# Side-chain swaps in an antibody Fv against a GmrSD domain protein

Target sequence: MTGYSRAKFPHWQSQSLKGPGCDTREVVLKRDGTAVRHDDECRAVSGRWKSVYDGRSYTRSSSVDIDHMVPLANAWRSGADTWSTQRRRAFANDLSRPQLIAVSAASNRSKGDQSPDQWKPPLRSYWCTYARAWVQVKQHYALSITQTEKAALGEMLDTCR

Starting antibody Fv: VH: EVQLVQSGAEVKKPGESLKISCKGSGYEFTFYLMGWVRQMPGKGLEWMGMINPANSETRYSPSFQGQVTISADKSITTAYLQWSSLKASDTAMYYCARIDTDPNKWGFDPWGQGTLVTVSS VL: DIVMTQTPLSSPVTLGQPASISCRSSQSLLFRDGSNYLSWLQQRPGQPPRLLIYKASNRDSGVPDRFSGSGAGTDFTLKISRVEAEDVGVYYCMQTLKPPYTFGGGTKVEIK

Structure prediction before any mutation:
């Protein structure tokens, strides 16, 4: 983990032409919530979010985190240490792959930077989607997986039937 | 090295169309916004609008809405500014500038060398 | 639209002496992240603008330390501690908080 810090993956970048407030976090909160309302500075001030990791619902955006499906630290140890800062920023703000998801702060904190062999969503019905997202993101960015990570992903993918 | 290279100077008559270009190199073109800025002779700077090359979304200053079209071709890392019918009052220097939306900076850097457009009968 | 007002319009300065340029915005440029979204640009004669200062006080890479930015909210200052011949040009403040992005009218720095 030599040289790693979260600052190596700049986020949240603006994803719209409305200024610095309409960043990736606010875009994901709007996308993943129901009846989400933004203020004049593009902050989500009301809405409903169901955390797919644990099945609980929240009405305050402060209780919701934007999780990186493949955590930044995992990406660093999987090959992102050799990337340009531009590529790391694209990874951290990627809205085109299933890299970003609004989930409860509690589940996000529990996950941390752990791989699927160390942590899985409490809600087993999400395991198929979680594992597919993990594989898709790592494949797109050509990131490596460990043997134990691969085995855990296989177990989770077996739930896709 | 990050560079923005603009197309050459233009001499046009009123009513003619024009499309000028700004080619970016040395960076991931779709990771930044691209802005256009006008400088009339002897005057200050005016932001005309910008484009997100990743999805082609545009935003115009109200003063320029409907007056120009901003576009980009990400396959050749080039942004464009175009007029369907030039006016003498369009005589100016036009700059492109990369807009860095990194939350730790948020700045216009770098700028192209400029394209002088002269519109006269 | 956020209106940006610069003073003075012209600043003739003896070589080696300080220069100070003021910029005032019609609205606060302080954002909820604690930063002031104000840039300073330099335009040397016959050249495109160059970013000097971003977020009110941060020098861009390669900018000499004789340039400094300060201020918050609606009032900002660019200082040149010792003006050199290469500093001749027009300086613009620019707000980057809300589109449309807007510039001050410019301040011409020249050697007298």
């Amino acid at each position: 983990m030599t040289g790693y810090s979260r600052a190596k993956f700049p986020h949240w970048q603006s994803q719209s032409l409305k200024g610095p407030g309409c960043d990736t976090r606010e875009v994901v909160l709007k996308r993943d919530g129901t009846a989400v309302r933004h203020d004049d500075e593009c902050r989500a001030v009301s809405g409903r979010w169901k955390s797919v990791y644990d099945g609980r619902s929240y009405t305050r955006s402060s209780s919701v985190d934007i999780d990186h499906m493949v955590p930044l630290a995992n990406a660093w140890r999987s090959g992102a240490d050799t990337w340009s800062t531009q590529r790391r920023r694209a990874f951290a703000n990627d809205l085109s792959r299933p890299q970003l998801i609004a989930v409860s702060a509690a589940s996000n904190r529990s996950k941390g930077d752990q791989s699927p062999d160390q942590w899985k969503p409490p809600l087993r019905s999400y395991w198929c989607t979680y594992a597919r997202a993990w594989v898709q993101v790592k494949q797109h960015y050509a990131l490596s997986i460990t043997q134990t990570e691969k085995a855990a992903l296989g177990e989770m993918l077996d739930t896709c039937r | 090295e990050v560079q923005l290279v603009q197309s050459g100077a233009e001499v046009k008559k009123p009513g003619e169309s024009l499309k000028i270009s700004c080619k970016g190199s040395g960076y991931e073109f779709t990771f930044y916004l691209m802005g256009w800025v006008r400088q009339m002779p002897g005057k200050g700077l005016e932001w005309m609008g910008m484009i997100n090359p990743a999805n082609s979304e545009t935003r115009y200053s109200p003063s320029f809405q409907g007056q120009v079209t901003i576009s980009a071709d990400k396959s050749i890392t080039t942004a464009y500014l175009q007029w369907s019918s030039l006016k003498a009052s369009d005589t100016a220097m036009y700059y492109c500038a990369r807009i860095d939306t990194d939350p730790n900076k948020w700045g216009f850097d770098p700028w192209g060398q400029g394209t002088l457009v002269t519109v006269s009968s | 639209d956020i209106v940006m007002t610069q003073t003075p319009l012209s600043s003739p300065v003896t070589l080696g002496q300080p220069a100070s340029i003021s910029c005032r915005s019609s609205q606060s440029l302080l954002f909820r992240d604690g930063s002031n979204y104000l840039s300073w640009l330099q335009q040397r004669p016959g050249q495109p603008p160059r970013l000097l200062i971003y977020k009110a006080s941060n020098r861009d890479s390669g900018v000499p330390d004789r340039f400094s930015g300060s201020g918050a909210g609606t009032d900002f200052t660019l200082k040149i501690s010792r003006v050199e011949a290469e500093d001749v040009g027009v300086y613009y403040c620019m707000q980057t908080l809300k589109p449309p992005y807007t510039f001050g009218g410019g301040t011409k720095v020249e050697i007298k």

The target was an Actinomycetes protein containing a GmrSD restriction endonuclease C-terminal domain. The site consisted mostly of loops, from Pro10 to Gly21 and around Glu41 and Arg43, together with helical Gln86 and Arg89. Antibody residues are labelled heavy or light and numbered sequentially along each chain; all others belong to the target. Every structure was modelled, so each effect on binding is a prediction rather than a measurement. Each step was made on the best design so far, called the reference.

## Heavy glutamate 28 to methionine and tryptophan 106 to glutamine

Heavy Glu28 touched target Gln86, while heavy Trp106 lay against Ser14, Gly19 and Pro20. Introducing methionine and glutamine, respectively, loosened predicted binding. No reliable pose emerged. Losing the broad indole surface was a plausible cause, but neither swap was tested alone.

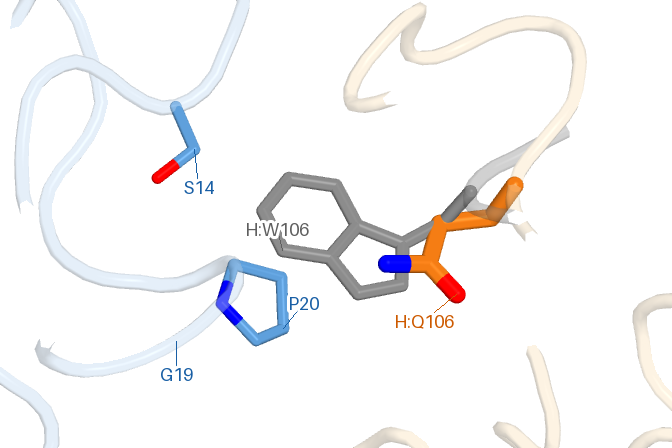
Heavy tryptophan 106 (gray, old) to glutamine (orange, new), with target Ser14, Gly19 and Pro20 in blue. The close-ups each come from a single predicted structure, whose polar contacts are dashed; only those that persist from model to model count as bonds in the text.

## Light leucine 97 to aspartate

Light Leu97 only grazed target Gly19 and Pro20. With aspartate there, the modelled complex seemed far more loosely bound. Its geometry was uncertain, but a carboxylate may have been costly to shield from water beside this uncharged patch.

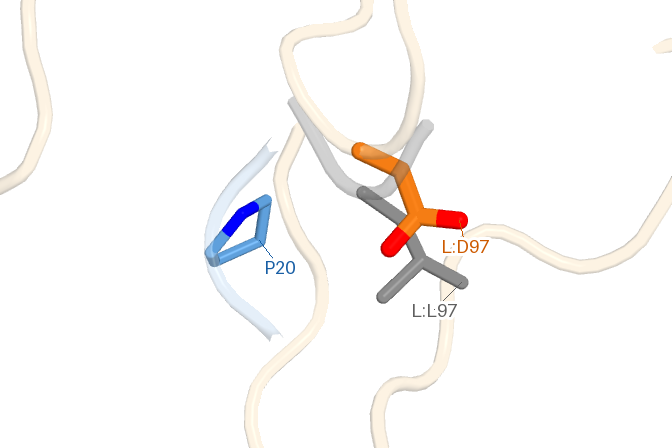
Light leucine 97 to aspartate, beside target Pro20.

## Heavy tyrosine 27 to glutamine

Heavy Tyr27 made marginal contact with target Gln86. The glutamine form was predicted to perform on a par with the reference and was not kept. Glutamine remained peripheral. Elsewhere, new backbone hydrogen bonds to Gln15 perhaps offset losses that included the salt bridge from heavy Asp100 to Arg89.

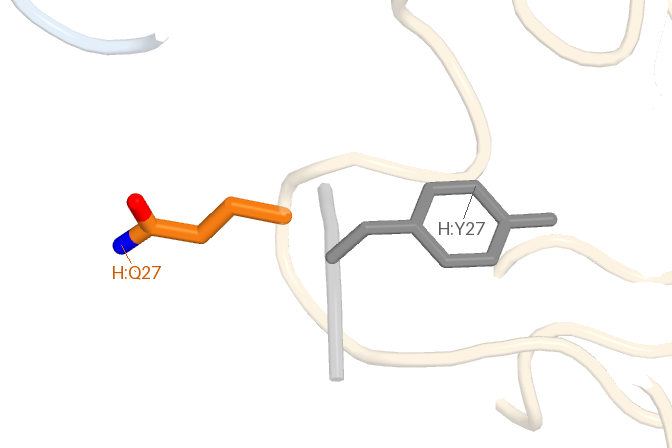
Heavy tyrosine 27 to glutamine, with the earlier antibody superimposed on the new pose.

## Heavy glutamate 28 to glutamine

Heavy Glu28 rested on target Gln86 and formed a backbone hydrogen bond to it. The glutamine variant was computed to associate as readily as the reference, which stayed in place. Packing survived without the hydrogen bond, suggesting that neither that bond nor the charge was essential.

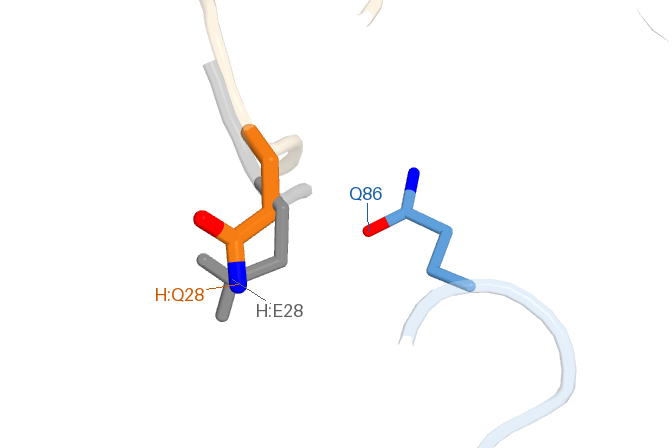
Heavy glutamate 28 to glutamine, beside target Gln86.

## Light phenylalanine 31 to glycine and tyrosine 37 to asparagine

Both aromatic rings met target Pro20, and light Phe31 also reached Gly21 and Glu41. Swapping them for glycine and asparagine gave much looser predicted binding. The antibody could not be placed with confidence. The pair of swaps probably stripped nonpolar cover from Pro20, although their separate effects were unknown.

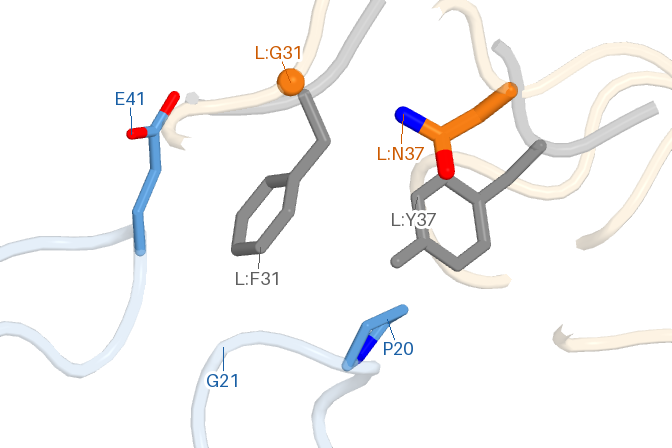
Light phenylalanine 31 to glycine and tyrosine 37 to asparagine, with target Pro20, Gly21 and Glu41.

## Heavy glutamate 28 to threonine

This step shortened heavy Glu28, the neighbour of target Gln86. With threonine, the modelled complex seemed just as tightly bound, and the reference stood. Threonine kept the backbone hydrogen bond and exchanged packing for a side-chain hydrogen bond, again suggesting that different polar residues could serve here.

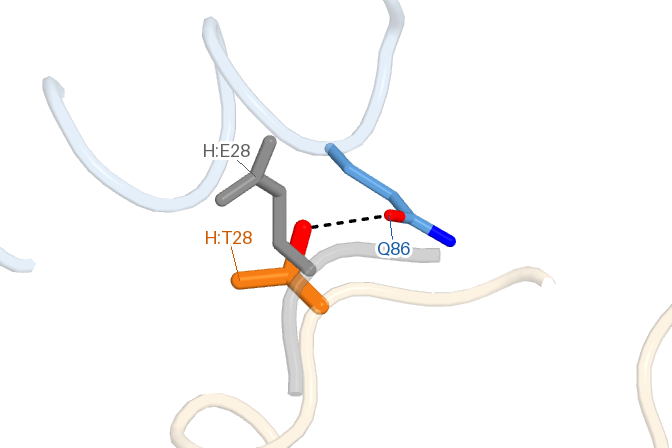
Heavy glutamate 28 to threonine, beside target Gln86.

## Light proline 99 to valine

Light Pro99 sat against target Lys18. The valine form performed about as well as the reference in the prediction and was not retained. Valine merely brushed Leu17, so the original contact probably contributed little.

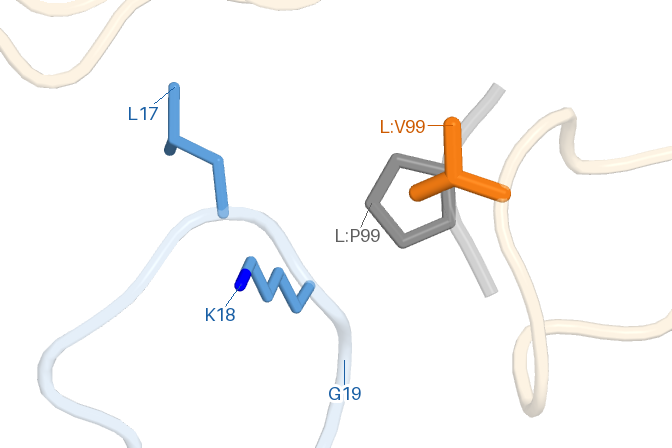
Light proline 99 to valine, with target Leu17, Lys18 and Gly19.

## Light arginine 32 to asparagine

Light Arg32 hydrogen-bonded to the backbones of target Gly21 and Glu41 and formed a salt bridge with Glu41, while lying against the like-charged Arg43. The asparagine variant was predicted to associate less readily than the reference. Its contacts could not be assigned, but a short, neutral amide presumably lacked the necessary reach and charge.

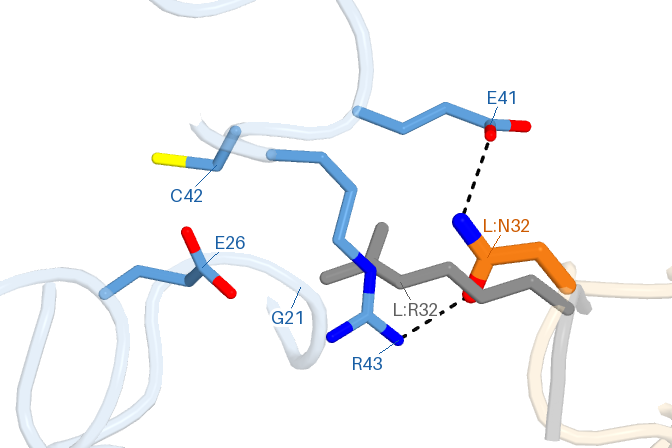
Light arginine 32 to asparagine, near target Gly21, Glu26, Glu41 and Arg43.

## Light arginine 32 to tyrosine

Tyrosine next replaced the same arginine beside target Gly21, Glu41 and Arg43. Introducing it led to looser computed binding. No trustworthy pose resulted; bulk and a hydroxyl apparently could not substitute for the guanidinium group.

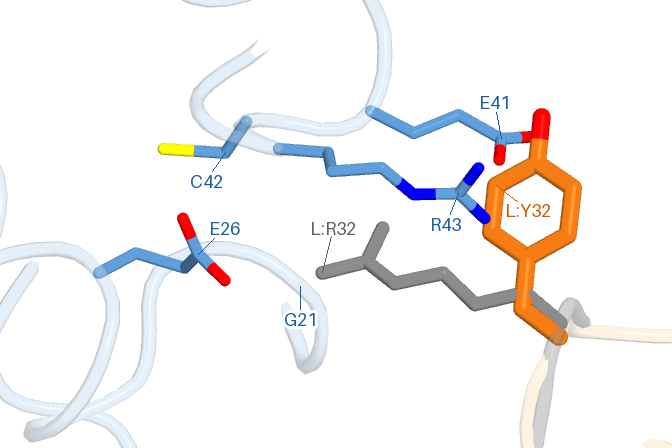
Light arginine 32 to tyrosine, overlaid on the earlier pose near target Gly21, Glu26, Glu41 and Arg43.

## Heavy aspartate 100 to serine and light arginine 32 to isoleucine

Heavy Asp100 formed a salt bridge with target Arg89, as light Arg32 did with Glu41. With serine and isoleucine in their places, the modelled complex seemed far more loosely bound. Its arrangement was unresolved. Lost charge pairing was a likely cause, though the cost could not be divided between the swaps.

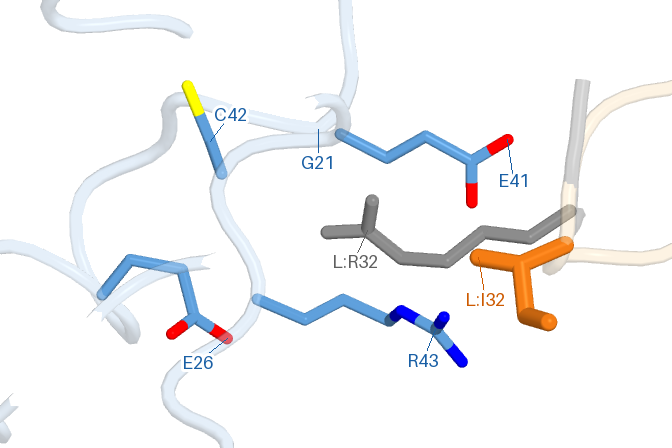
Light arginine 32 to isoleucine, near target Gly21, Glu26, Glu41 and Arg43.

## Light leucine 97 to proline

Light Leu97 lay at the fringe of target Gly19 and Pro20. The proline form was predicted to perform worse than the reference. No dependable pose was obtained. Since both aspartate and proline hurt despite leucine's faint contact, leucine may have supported the shape of light CDR3.

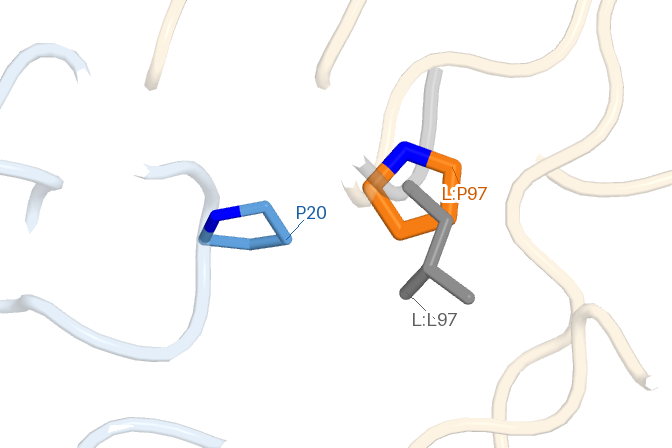
Light leucine 97 to proline, beside target Pro20.

## Heavy tyrosine 27 to glycine

This swap removed the side chain of heavy Tyr27, which scarcely reached target Gln86. The variant was computed to associate more readily and became the reference.

Glycine itself hardly touched the target. However, heavy Leu33 now packed against Gln15, heavy Asn52 hydrogen-bonded to the Gln15 backbone, and heavy Thr101 bonded to Arg89. Heavy Phe31 lost its backbone bond to Gln13, and heavy Tyr32 largely released Arg89. Glycine's flexibility may have let heavy CDR1 settle in a way that glutamine had not allowed.

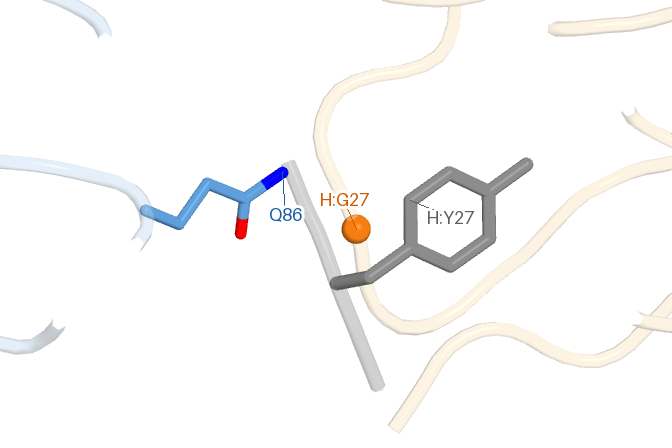
Heavy tyrosine 27 to glycine, near target Gln86.

## Heavy leucine 33 to isoleucine

In the new reference, heavy Leu33 contacted target Gln15 and Leu17. Introducing isoleucine left predicted binding steady, and the swap was dropped. Isoleucine kept only the Leu17 contact. Added packing on Leu17 by heavy Asn52 and heavy Glu57 may have balanced lost hydrogen bonds to the target backbone.

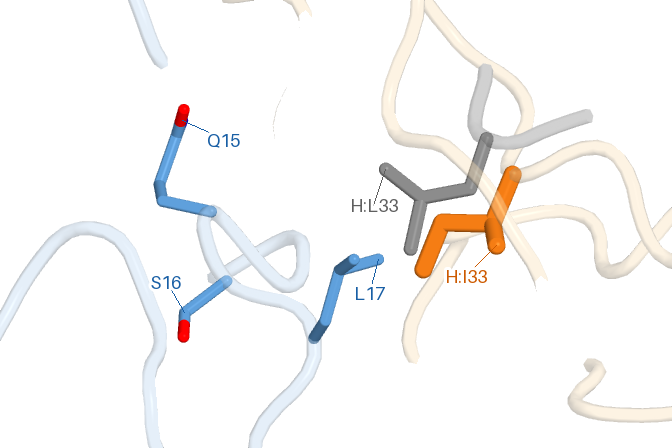
Heavy leucine 33 to isoleucine, with target Gln15, Ser16 and Leu17.

## Heavy tyrosine 32 to leucine and aspartate 102 to alanine

Heavy Tyr32 now only skimmed target Gln86 and Arg89, and heavy Asp102 rested on Pro10. With leucine and alanine, the modelled complex seemed more loosely bound. Both new residues packed against Arg89, and alanine also met Pro10 and Gln13, but heavy Leu33 and heavy Asn52 lost their hold on Gln15. Nonpolar packing was perhaps poor compensation on so polar a surface.

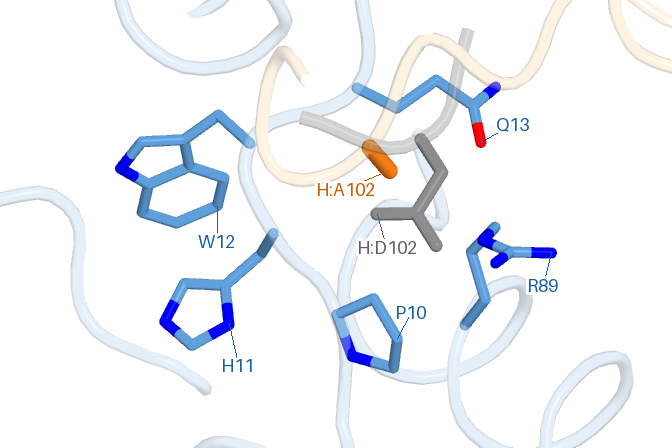
Heavy aspartate 102 to alanine, with target Pro10, His11, Trp12, Gln13 and Arg89.

## Light arginine 32 to threonine

Light Arg32 still bonded to the backbones of target Gly21 and Glu41, though without its earlier salt bridge. The threonine form was predicted to perform far worse than the reference. Its placement was uncertain, but threonine was probably too short to reach those backbone groups.

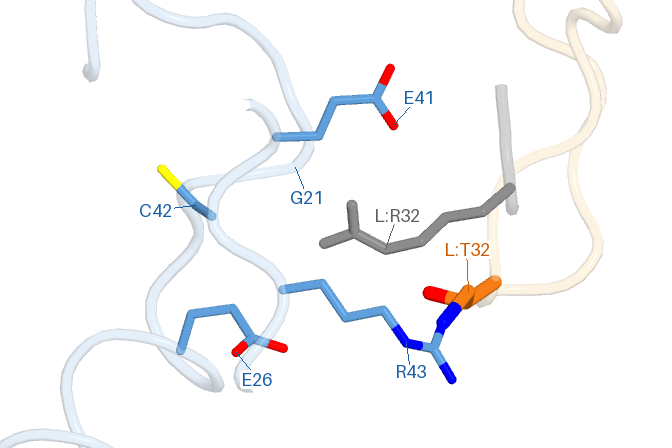
Light arginine 32 to threonine, near target Gly21, Glu26, Glu41 and Arg43.

## Heavy tyrosine 32 to aspartate and aspartate 102 to asparagine

This step revisited heavy Tyr32, at the edge of target Gln86 and Arg89, and heavy Asp102, against Pro10. The variant bearing aspartate and asparagine, respectively, was predicted to associate more readily, and both swaps were carried forward.

Heavy Asp32 made a backbone hydrogen bond to Gln15, while heavy Asn102 stayed on Pro10. New hydrogen bonds joined heavy Thr101 to Arg89 and heavy Asn104 to the Ala7 backbone, although heavy Asp100 lost its salt bridge. The wider polar network may explain the contrast with leucine and alanine, but neither swap could be credited alone.

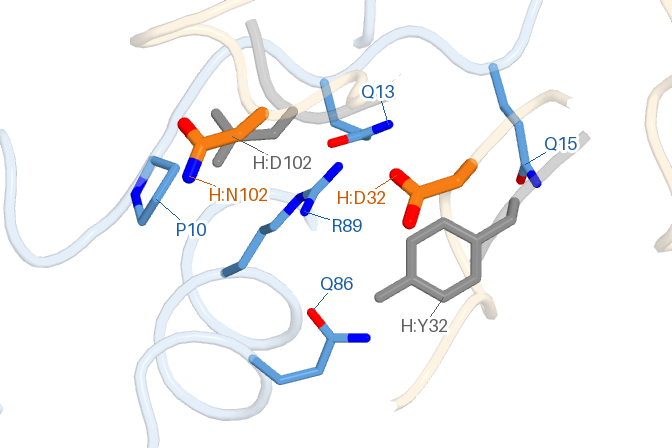
Heavy tyrosine 32 to aspartate and aspartate 102 to asparagine, with target Pro10, Gln13, Gln15, Gln86 and Arg89.

## Light tyrosine 37 to methionine

Light Tyr37 lay against target Pro20. Introducing methionine tightened predicted binding, and the swap was kept. Methionine preserved that contact, and light Arg32 gained packing against Gly21. A flexible nonpolar chain may have fitted around the proline better than a rigid ring.

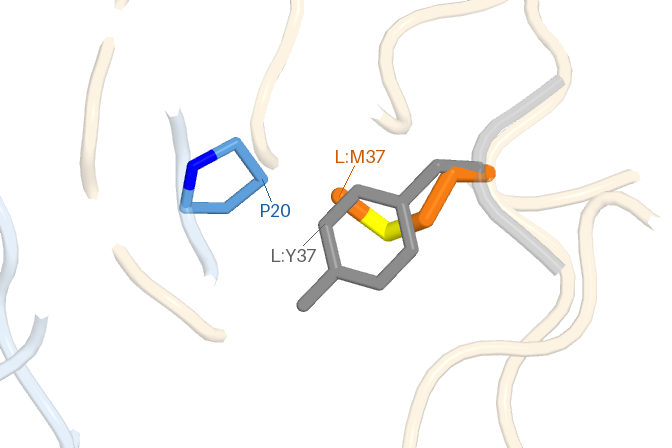
Light tyrosine 37 to methionine, beside target Pro20.

## The resulting design and the target's preferences

Best design overall: VH: EVQLVQSGAEVKKPGESLKISCKGSGGEFTFDLMGWVRQMPGKGLEWMGMINPANSETRYSPSFQGQVTISADKSITTAYLQWSSLKASDTAMYYCARIDTNPNKWGFDPWGQGTLVTVSS VL: DIVMTQTPLSSPVTLGQPASISCRSSQSLLFRDGSNMLSWLQQRPGQPPRLLIYKASNRDSGVPDRFSGSGAGTDFTLKISRVEAEDVGVYYCMQTLKPPYTFGGGTKVEIK

This design carried heavy Gly27, Asp32 and Asn102 together with light Met37. It was predicted to bind far better than the starting antibody, with moderate confidence in the modelled interface.

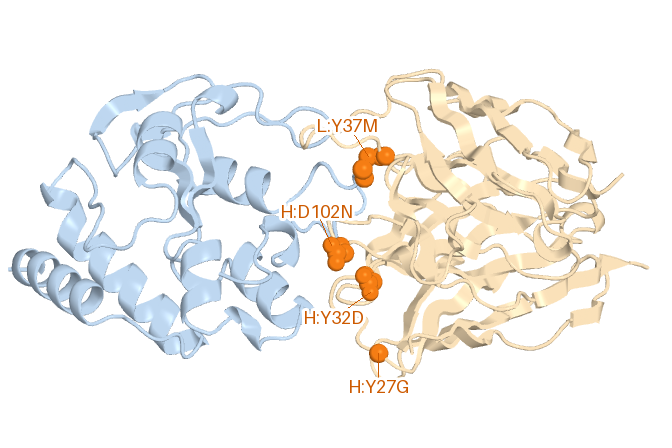
The whole final complex, with the target pale blue, the antibody pale orange and the changed side chains as orange spheres.

On the light chain, the predictions favored a long, positive hydrogen-bond donor at position 32. Every variant lacking that arginine fared worse, and in the final model it paired with target Asp23 and Glu26. They also favored large nonpolar side chains around target Pro20, supplied by light Phe31, light Met37 and heavy Trp106, although the evidence for the two rings came from paired swaps.

On the heavy chain, the predictions favored glycine at 27 and the polar pair Asp32 and Asn102, within loops that hydrogen-bonded to target Gln13, Gln15 and Arg89. Heavy 28, heavy 33 and light 99 tolerated modest changes. The swaps to avoid were those that replaced light Arg32, put aspartate or proline at light 97, left small or polar residues around target Pro20, or combined leucine and alanine at heavy 32 and 102.